# Nanobody design against a HigA family antidote

The target is a HigA family addiction module antidote from Alphaproteobacteria, or possibly one domain of it.

Target sequence: MSDVAKLLKVSRQTLHAILREEAPVTPAMALRLGKLCGNGPDLWVNLQARYDLARLATELEDELATIPTLNAA

Starting nanobody: EVQLVESGGGQVETGGSLRLSCQASGSTSDIYLMAWFRQRPGKEREFVATIAGISSITTYGSSVKGRFTISRDNAKSTVYLQMNSLKPEDTAVYYCYALTVDYISWGQGTQVTVSS

The predicted pose of the binder on its target:
Amino acid sequence: MSDVAKLLKVSRQTLHAILREEAPVTPAMALRLGKLCGNGPDLWVNLQARYDLARLATELEDELATIPTLNAA
Amino acid sequence: EVQLVESGGGQVETGGSLRLSCQASGSTSDIYLMAWFRQRPGKEREFVATIAGISSITTYGSSVKGRFTISRDNAKSTVYLQMNSLKPEDTAVYYCYALTVDYISWGQGTQVTVSS
Repeated sequence: MSDVAKLLKVSRQTLHAILREEAPVTPAMALRLGKLCGNGPDLWVNLQARYDLARLATELEDELATIPTLNAA
Repeated sequence: EVQLVESGGGQVETGGSLRLSCQASGSTSDIYLMAWFRQRPGKEREFVATIAGISSITTYGSSVKGRFTISRDNAKSTVYLQMNSLKPEDTAVYYCYALTVDYISWGQGTQVTVSS
């Protein structure tokens, strides 16, 4: 029987926040989670990118509205 | 505690398709991520696909990307693995897996056999 938080040497609160997608996932943590879970770091890196984009899209909404989409050939 | 039961395995010809199911029971609200692993004859258990519990972000092992799709039905606490374009190399026992903050739970596995 394993305790995931203990194996990763983080608090249960920190791990819970990461798994609920409410806290960032550092590249080091992505590697640790990927090793522990056996699924590699890619899912965890993608979660971090999605977390950042969702947050920044909201924070930058007015700014993005002022940026045009350029017509490319 | 979380319990996982896989189903949907069987024998299929090369090029065929199968859909595996993994139904979770017990403390299913504690599940943050579900995945499929497989163990091919004489090999160690290897990663196949995973789906994150909230965002539904998926990743795949390189040998199955483009052919397999993981999906989830939260109302049924069930995760599926749609396997298309099956090859003899896909013959394995497929295991369901669930991650909680406290532990990892594994199913007992379901056999998939792809004949040439």

The site spans the target's N-terminal residues M1 to V4, a stretch from R12 to E21, and a second from L36 to R50, and is mostly helical. All structures and binding outcomes here are computed, with none measured. Numbering is sequential along each chain and follows no antibody scheme. Each round makes replacements in the parent, the best nanobody so far.

Round 1. I57L in CDR2 and Y97Q in CDR3 go into the starting design, which has no reliable pose from which to read contacts. The pair boosts predicted affinity and gives the new parent. L57 lies against target L43, N46, L47 and R50, and Q97 hydrogen-bonds to the backbone of target C37. Either or both could be helping to seat the nanobody.

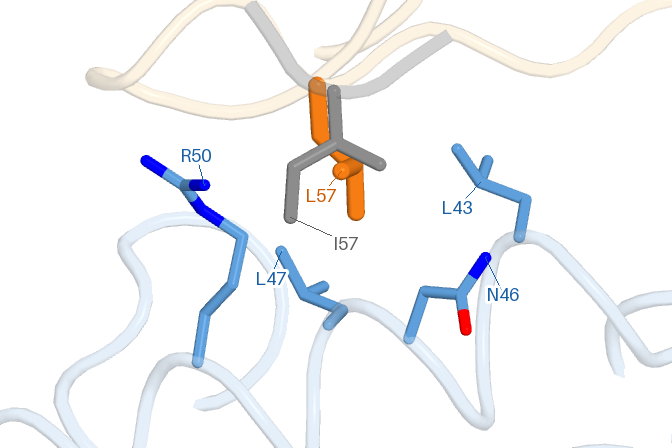
I57L beside target L43, N46, L47 and R50, with the old side chain gray, the new one orange and target residues blue. The close-ups each come from a single predicted structure, whose polar contacts are dashed; the text goes by what most predictions agree on, which may be fewer bonds.

Round 2. Y32N, G53Q and I104R touch all three CDRs. Y32 hydrogen-bonds to target H16 and R20 and packs against H16 and L19, G53 grazes target L19 and E21, and I104 rests on target L36 and C37. The variant is predicted to associate far less readily than the parent. No dependable pose emerges. Losing the ring and putting a charge against a nonpolar patch are both plausible causes.

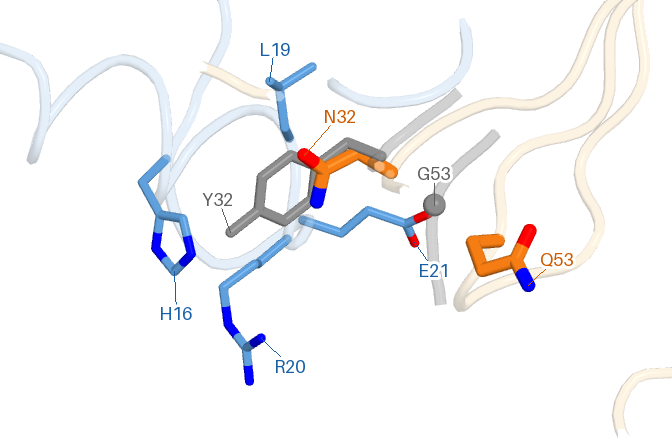
Y32N and G53Q with target H16, L19, R20 and E21.

Round 3. T50L enlarges a CDR2 residue that touches target L43, and Q97Y restores tyrosine at the bond to target C37. The modelled interface binds far worse, and its geometry is uncertain. Leucine may be too large for position 50, though this round cannot separate the two replacements.

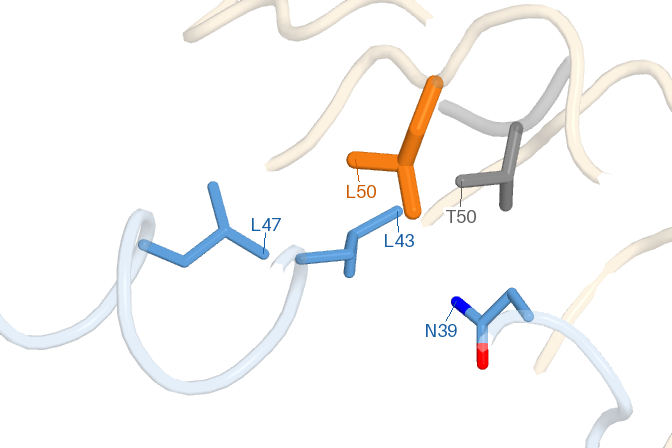
T50L with target N39, L43 and L47.

Round 4. S55T adds a methyl group to a CDR2 serine that hydrogen-bonds to target E21 and R50. The replacement is predicted to lower affinity. T55 only brushes those residues, and the nanobody's Y32 loses its bond to target R20. The hydroxyl is still there, so the branch probably keeps it from the position it needs.

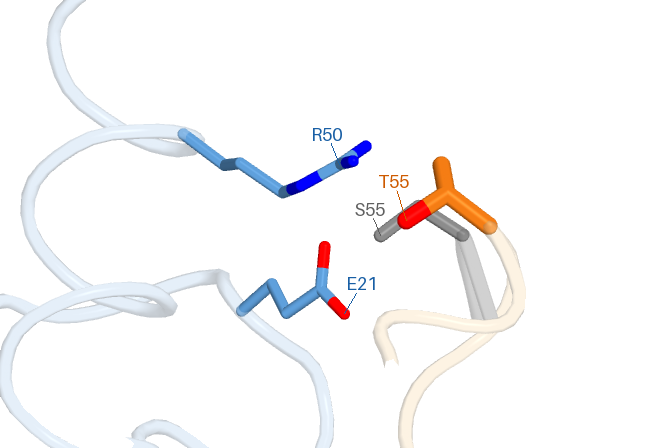
S55T with target E21 and R50.

Round 5. L57W, V101L and I104V resize three hydrophobic residues. L57 covers target L43, N46, L47 and R50, and I104 meets target L36 and C37. In CDR3, V101 packs against target L15 and H16 and makes a backbone hydrogen bond with A5. Predicted affinity is compromised. With no reliable pose to inspect, the likely lesson is that shape matters at one or more of these positions, beyond hydrophobicity.

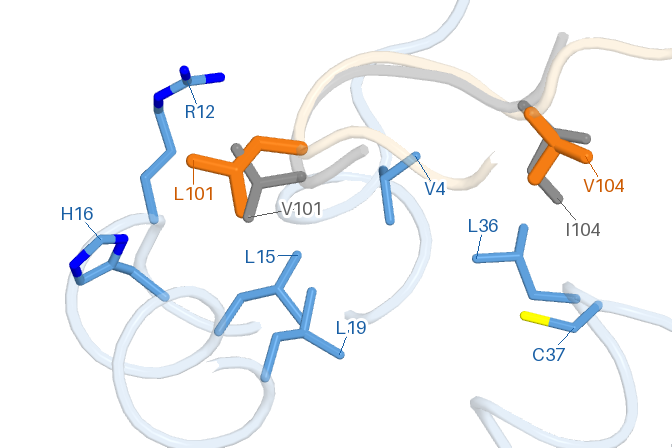
V101L and I104V with target L15, H16, L36 and C37.

Round 6. S55V removes the hydroxyl from the serine bonded to target E21 and R50. The replacement weakens predicted binding, and the pose becomes uncertain. Valine is branched like threonine and has no polar side-chain group, so both results suggest that a small, unbranched polar residue suits this spot.

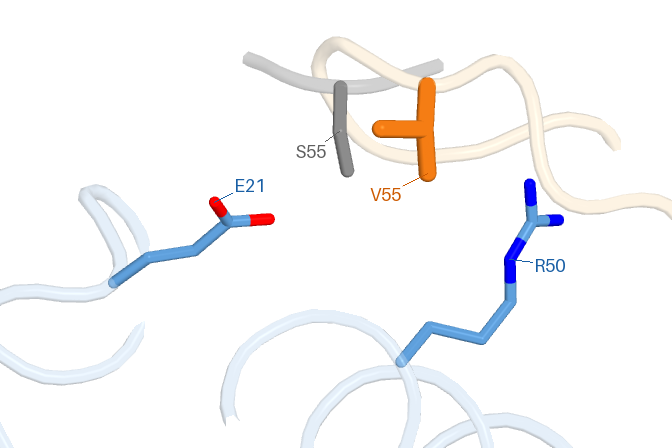
S55V with target E21 and R50.

Round 7. G53N, S55R and L57I alter CDR2, where G53 skims target L19 and E21, S55 bonds to E21 and R50, and L57 lies on the helix from L43 to R50. The variant is expected to associate less readily than the parent. It has no settled pose. Arginine could be repelled by target R50, and isoleucine may fit the helix less well, but neither is tested alone.

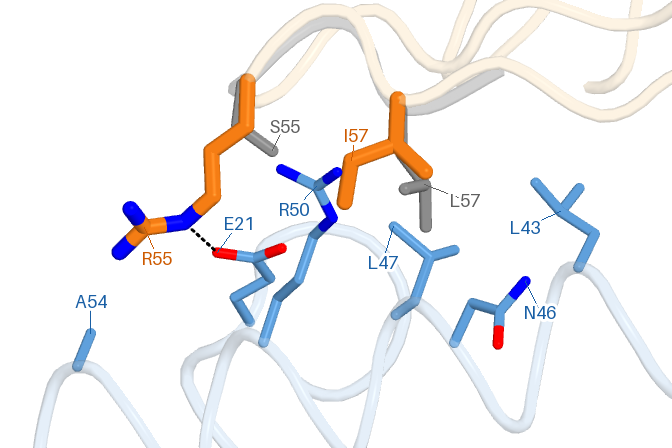
L57I and S55R with target E21, L43, N46, L47 and R50.

Round 8. D102W replaces a CDR3 aspartate that forms a salt bridge with target R12, sits near the like charge of D3, and makes a backbone hydrogen bond with V4. The modelled interface binds about the same, and the parent stays. W102 keeps the backbone bond and packs against target R12. Elsewhere, I54 gains contact with target E21, while Y32 loses its bond to target R20 and A52 leaves target L43. Gains and losses appear to cancel, and the salt bridge looks dispensable.

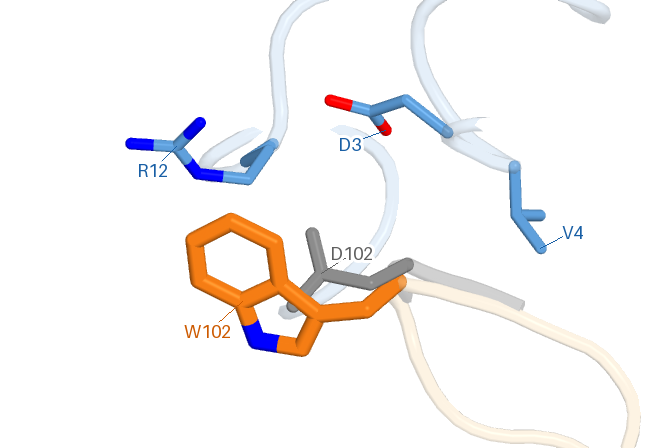
D102W with target D3, V4 and R12.

Round 9. T50R puts a long, charged side chain where threonine touches target L43. It is predicted to lower affinity sharply, and no reliable pose remains. Together with T50L, this suggests that position 50 has little room for either polar or nonpolar bulk.

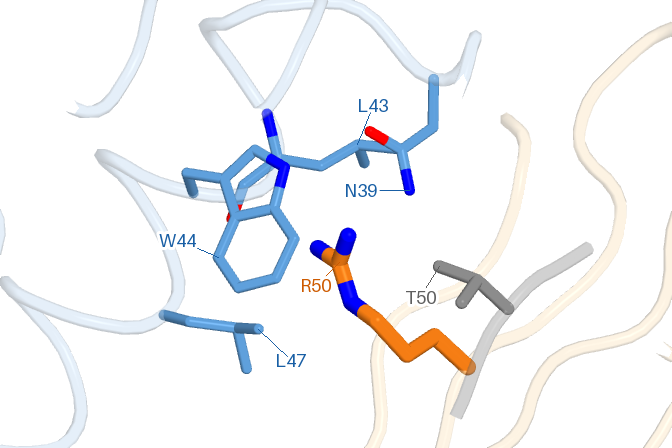
T50R with target N39, L43, W44 and L47.

Round 10. Y32H, V101Y and Y103I come together. Y32 engages target H16, L19 and R20, V101 packs against target L15 and H16, and CDR3's Y103 touches target M1. Predicted affinity falls, and the complex cannot be placed with confidence. Histidine lacks tyrosine's reach, and a ring at 101 may crowd the target helix, but the cause is unresolved.

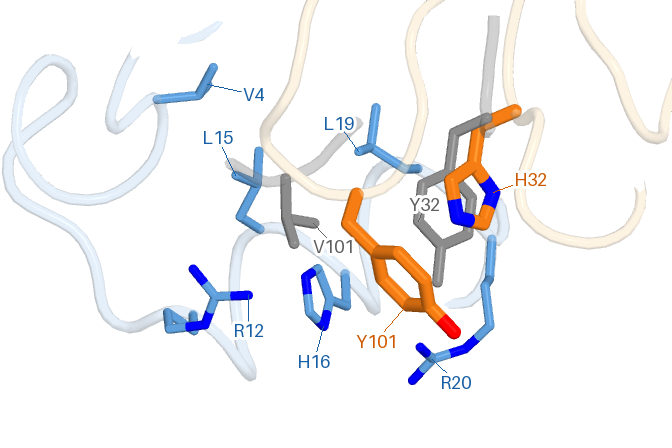
V101Y and Y32H with target L15, H16, L19 and R20.

Round 11. G53L adds a side chain where glycine grazes target L19 and E21, and Q97Y again replaces the glutamine bonded to target C37. The pair leaves predicted affinity about the same and is not kept. L53 finds no lasting contact, while Y97 both bonds to the backbone of target C37 and packs against it. Nearby contacts shift, with V101 gaining target R12 but losing its bond to A5. Tyrosine's acceptability here points to T50L as the likelier problem in round 3.

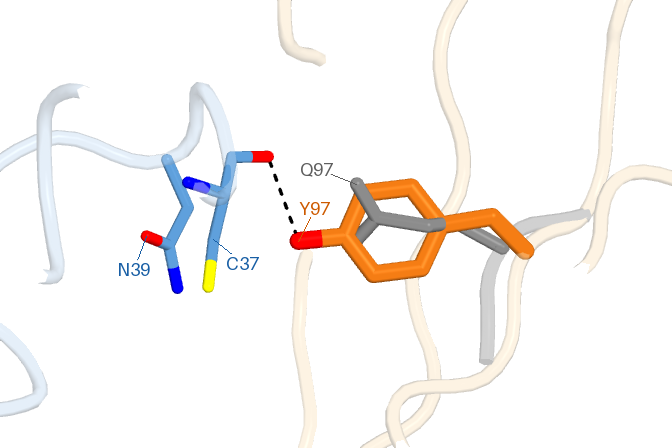
Q97Y with target C37 and N39.

Round 12. L99Q changes a CDR3 leucine nestled against target V4, C37 and W44. The variant is predicted to associate far less readily, with no trustworthy pose. Glutamine is similar in size, so the likely cost is placing a polar amide in a hydrophobic pocket.

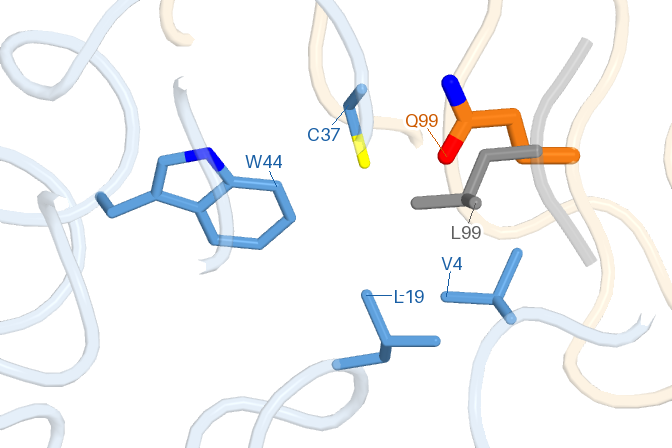
L99Q with target V4, L19, C37 and W44.

Round 13. L33Y, L99Y and V101I enlarge three nonpolar contacts. L33 in CDR1 meets target L43 and W44, L99 meets target V4, C37 and W44, and V101 meets target L15 and H16. The modelled interface binds far worse and has no clear arrangement. Two new rings near target W44 may overfill the space.

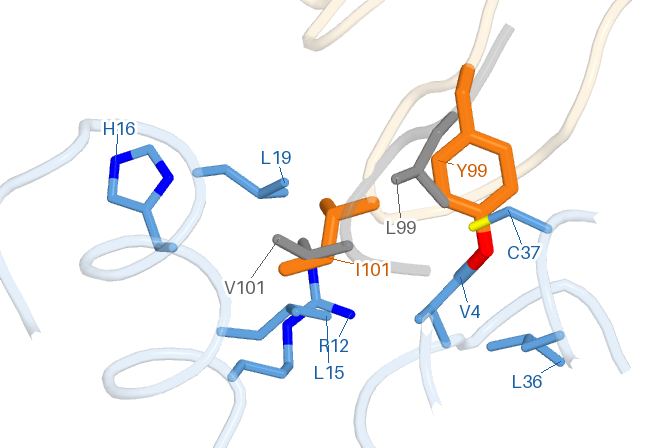
V101I and L99Y with target V4, L15, H16 and C37.

Round 14. Y32F removes the hydroxyl from the tyrosine bonded to target H16 and R20, and L99P replaces the leucine against target V4, C37 and W44. The pair is predicted to lower affinity, and the pose is unreliable. Lost hydrogen bonding could explain this, as could a proline that underfills the pocket or bends CDR3.

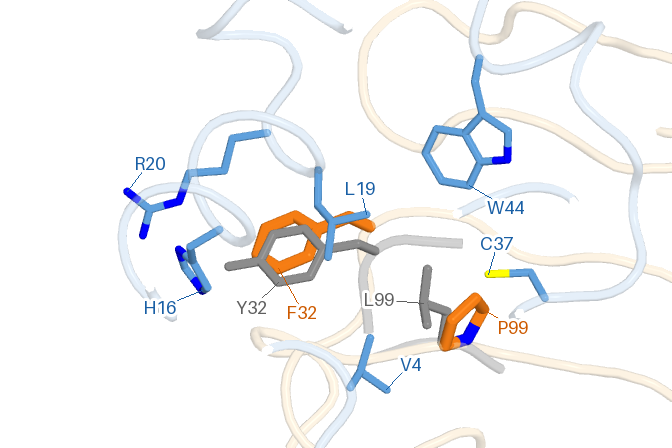
Y32F and L99P with target H16, R20, C37 and W44.

Round 15. Y32I, L33D and Y103W change the residues facing target H16, L19 and R20, target L43 and W44, and target M1, respectively. Predicted affinity is severely compromised, with no dependable pose. Burying aspartate against leucine and tryptophan is a likely penalty, though the other replacements may contribute.

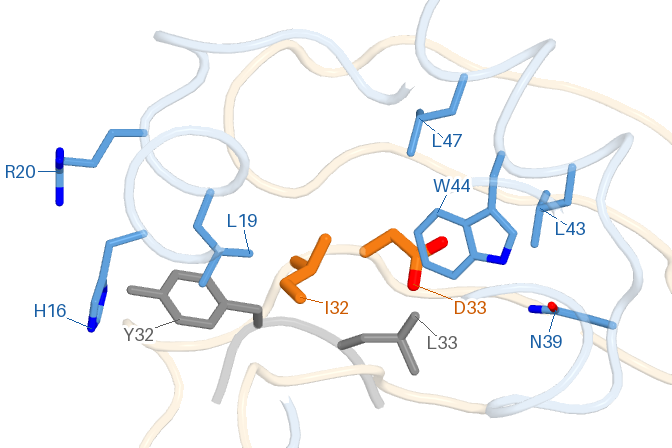
Y32I and L33D with target H16, L19, R20, L43 and W44.

Round 16. D102P returns to the aspartate that pairs with target R12, lies near D3 and bonds to the backbone of V4. The replacement boosts predicted affinity and makes a new parent. P102 packs against target D3 and R12 and keeps the V4 bond. The nanobody's D30, L33 and V101 gain contacts, while Y32 loses target H16 and L99 loses target V4. Tryptophan also removes the charge but brings no net gain, so proline's compact shape or its stiffening of CDR3 probably matters.

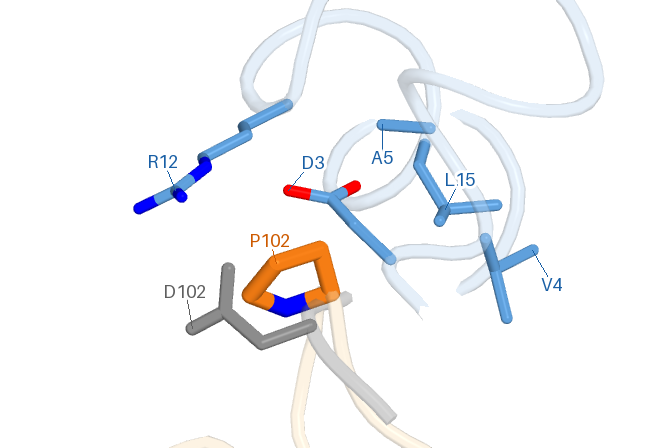
D102P with target D3, V4 and R12.

Round 17. T50S, I54L and Y103K are combined. T50 touches target L43, I54 in CDR2 packs against target R20 and E21 with a backbone bond to E21, and Y103 covers target M1 to D3. The variant is predicted to associate more readily and becomes the parent. S50 hydrogen-bonds to target N39, L54 retains target E21, and K103 touches only target M1. Y32 regains target H16 and framework F47 reaches target G38, although S55 loses its bonds to target E21. Serine fits the idea of limited room at 50, but the credit belongs to the set.

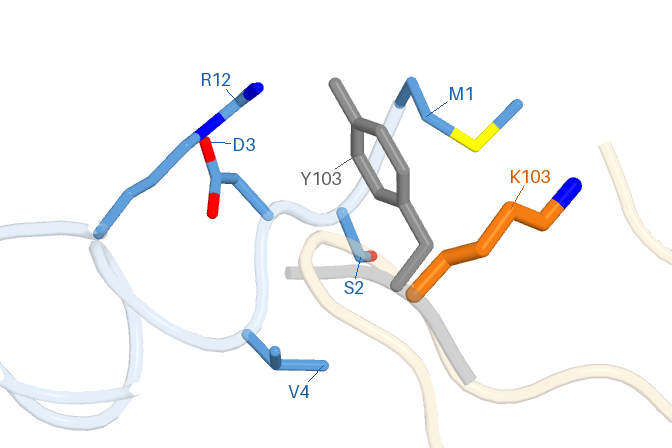
Y103K with target M1, S2, D3 and R12.

Round 18. Y32F, S50T and A52L alter the tyrosine bonded to target H16 and R20, the serine bonded to target N39, and a CDR2 alanine against target L43. The modelled interface binds far worse. F32 keeps its packing without the hydrogen bonds, T50 trades target N39 for L43, and L52 reaches target L43 and L47. The nanobody's D30 also loses its salt bridge with target R20. The added nonpolar contact apparently cannot repay these polar losses.

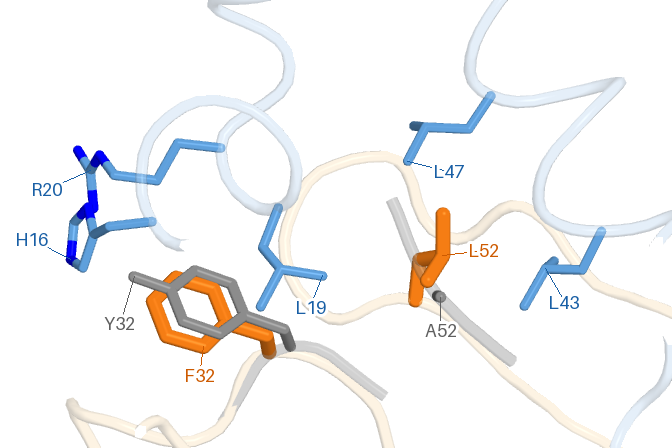
Y32F and A52L with target H16, R20, L43 and L47.

Round 19. L57Q, T59I and P102L replace the leucine on target L43, N46, L47 and R50, a CDR2 threonine on target L43, and the proline against target D3 and R12. The set is predicted to lower affinity greatly. Q57 retains only target L47 and R50, and I59 still touches target L43. L102 bonds to the backbone of target D3 and V4 but lacks proline's packing, while D30 and Y32 both lose their bonds to target R20. Poorer packing at both ends of the site may be shifting the whole nanobody.

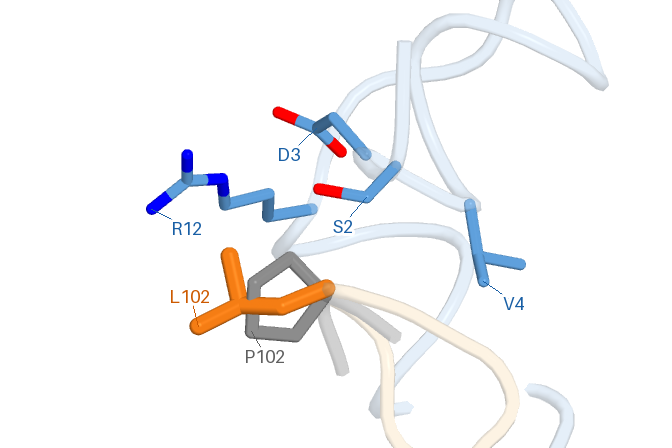
P102L with target S2, D3, V4 and R12.

The best design comes from round 17 and carries T50S, I54L, L57 in place of isoleucine, Y97Q, D102P and Y103K. Its predicted binding is far better than the start's, although confidence in the modelled interface is only moderate.

Final nanobody: EVQLVESGGGQVETGGSLRLSCQASGSTSDIYLMAWFRQRPGKEREFVASIAGLSSLTTYGSSVKGRFTISRDNAKSTVYLQMNSLKPEDTAVYYCQALTVPKISWGQGTQVTVSS

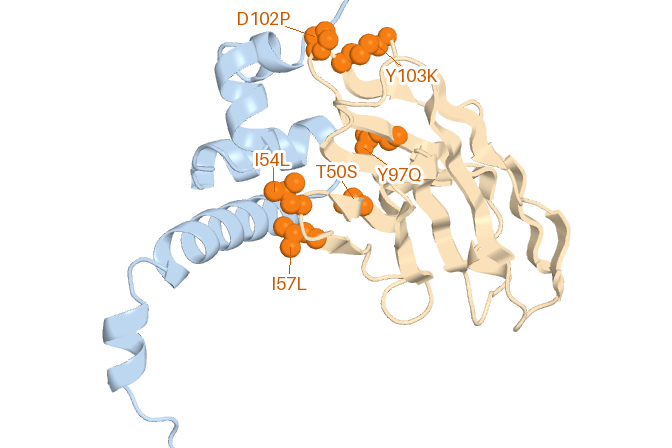
The final complex, with the target pale blue, the nanobody pale orange and side chains that differ from the start as orange spheres.

The predictions favor a closely fitted hydrophobic center. Nanobody L99 sits against target L19, C37 and W44, and a polar residue there is costly. Around it, L33 meets target W44, L57 the helix from L43 to R50, V101 target L15 and H16, and I104 target L36 and C37. These four are worth keeping aliphatic and at their present size, though the evidence comes from combined replacements.

Around that center, the predictions favor tyrosine at 32 for bonding to target H16 and R20, aspartate at 30 for the R20 salt bridge, and serines at 50 and 55 facing target N39 and R50. Proline is the preferred residue at 102, against the target's N-terminal stretch and R12. Position 97 appears to accept glutamine or tyrosine, either of which bonds to the backbone of target C37. The changes to avoid are bulk at 50, branching at 55, polar or charged groups on the hydrophobic patches, and extra packing gained at the expense of the bonds to target R20.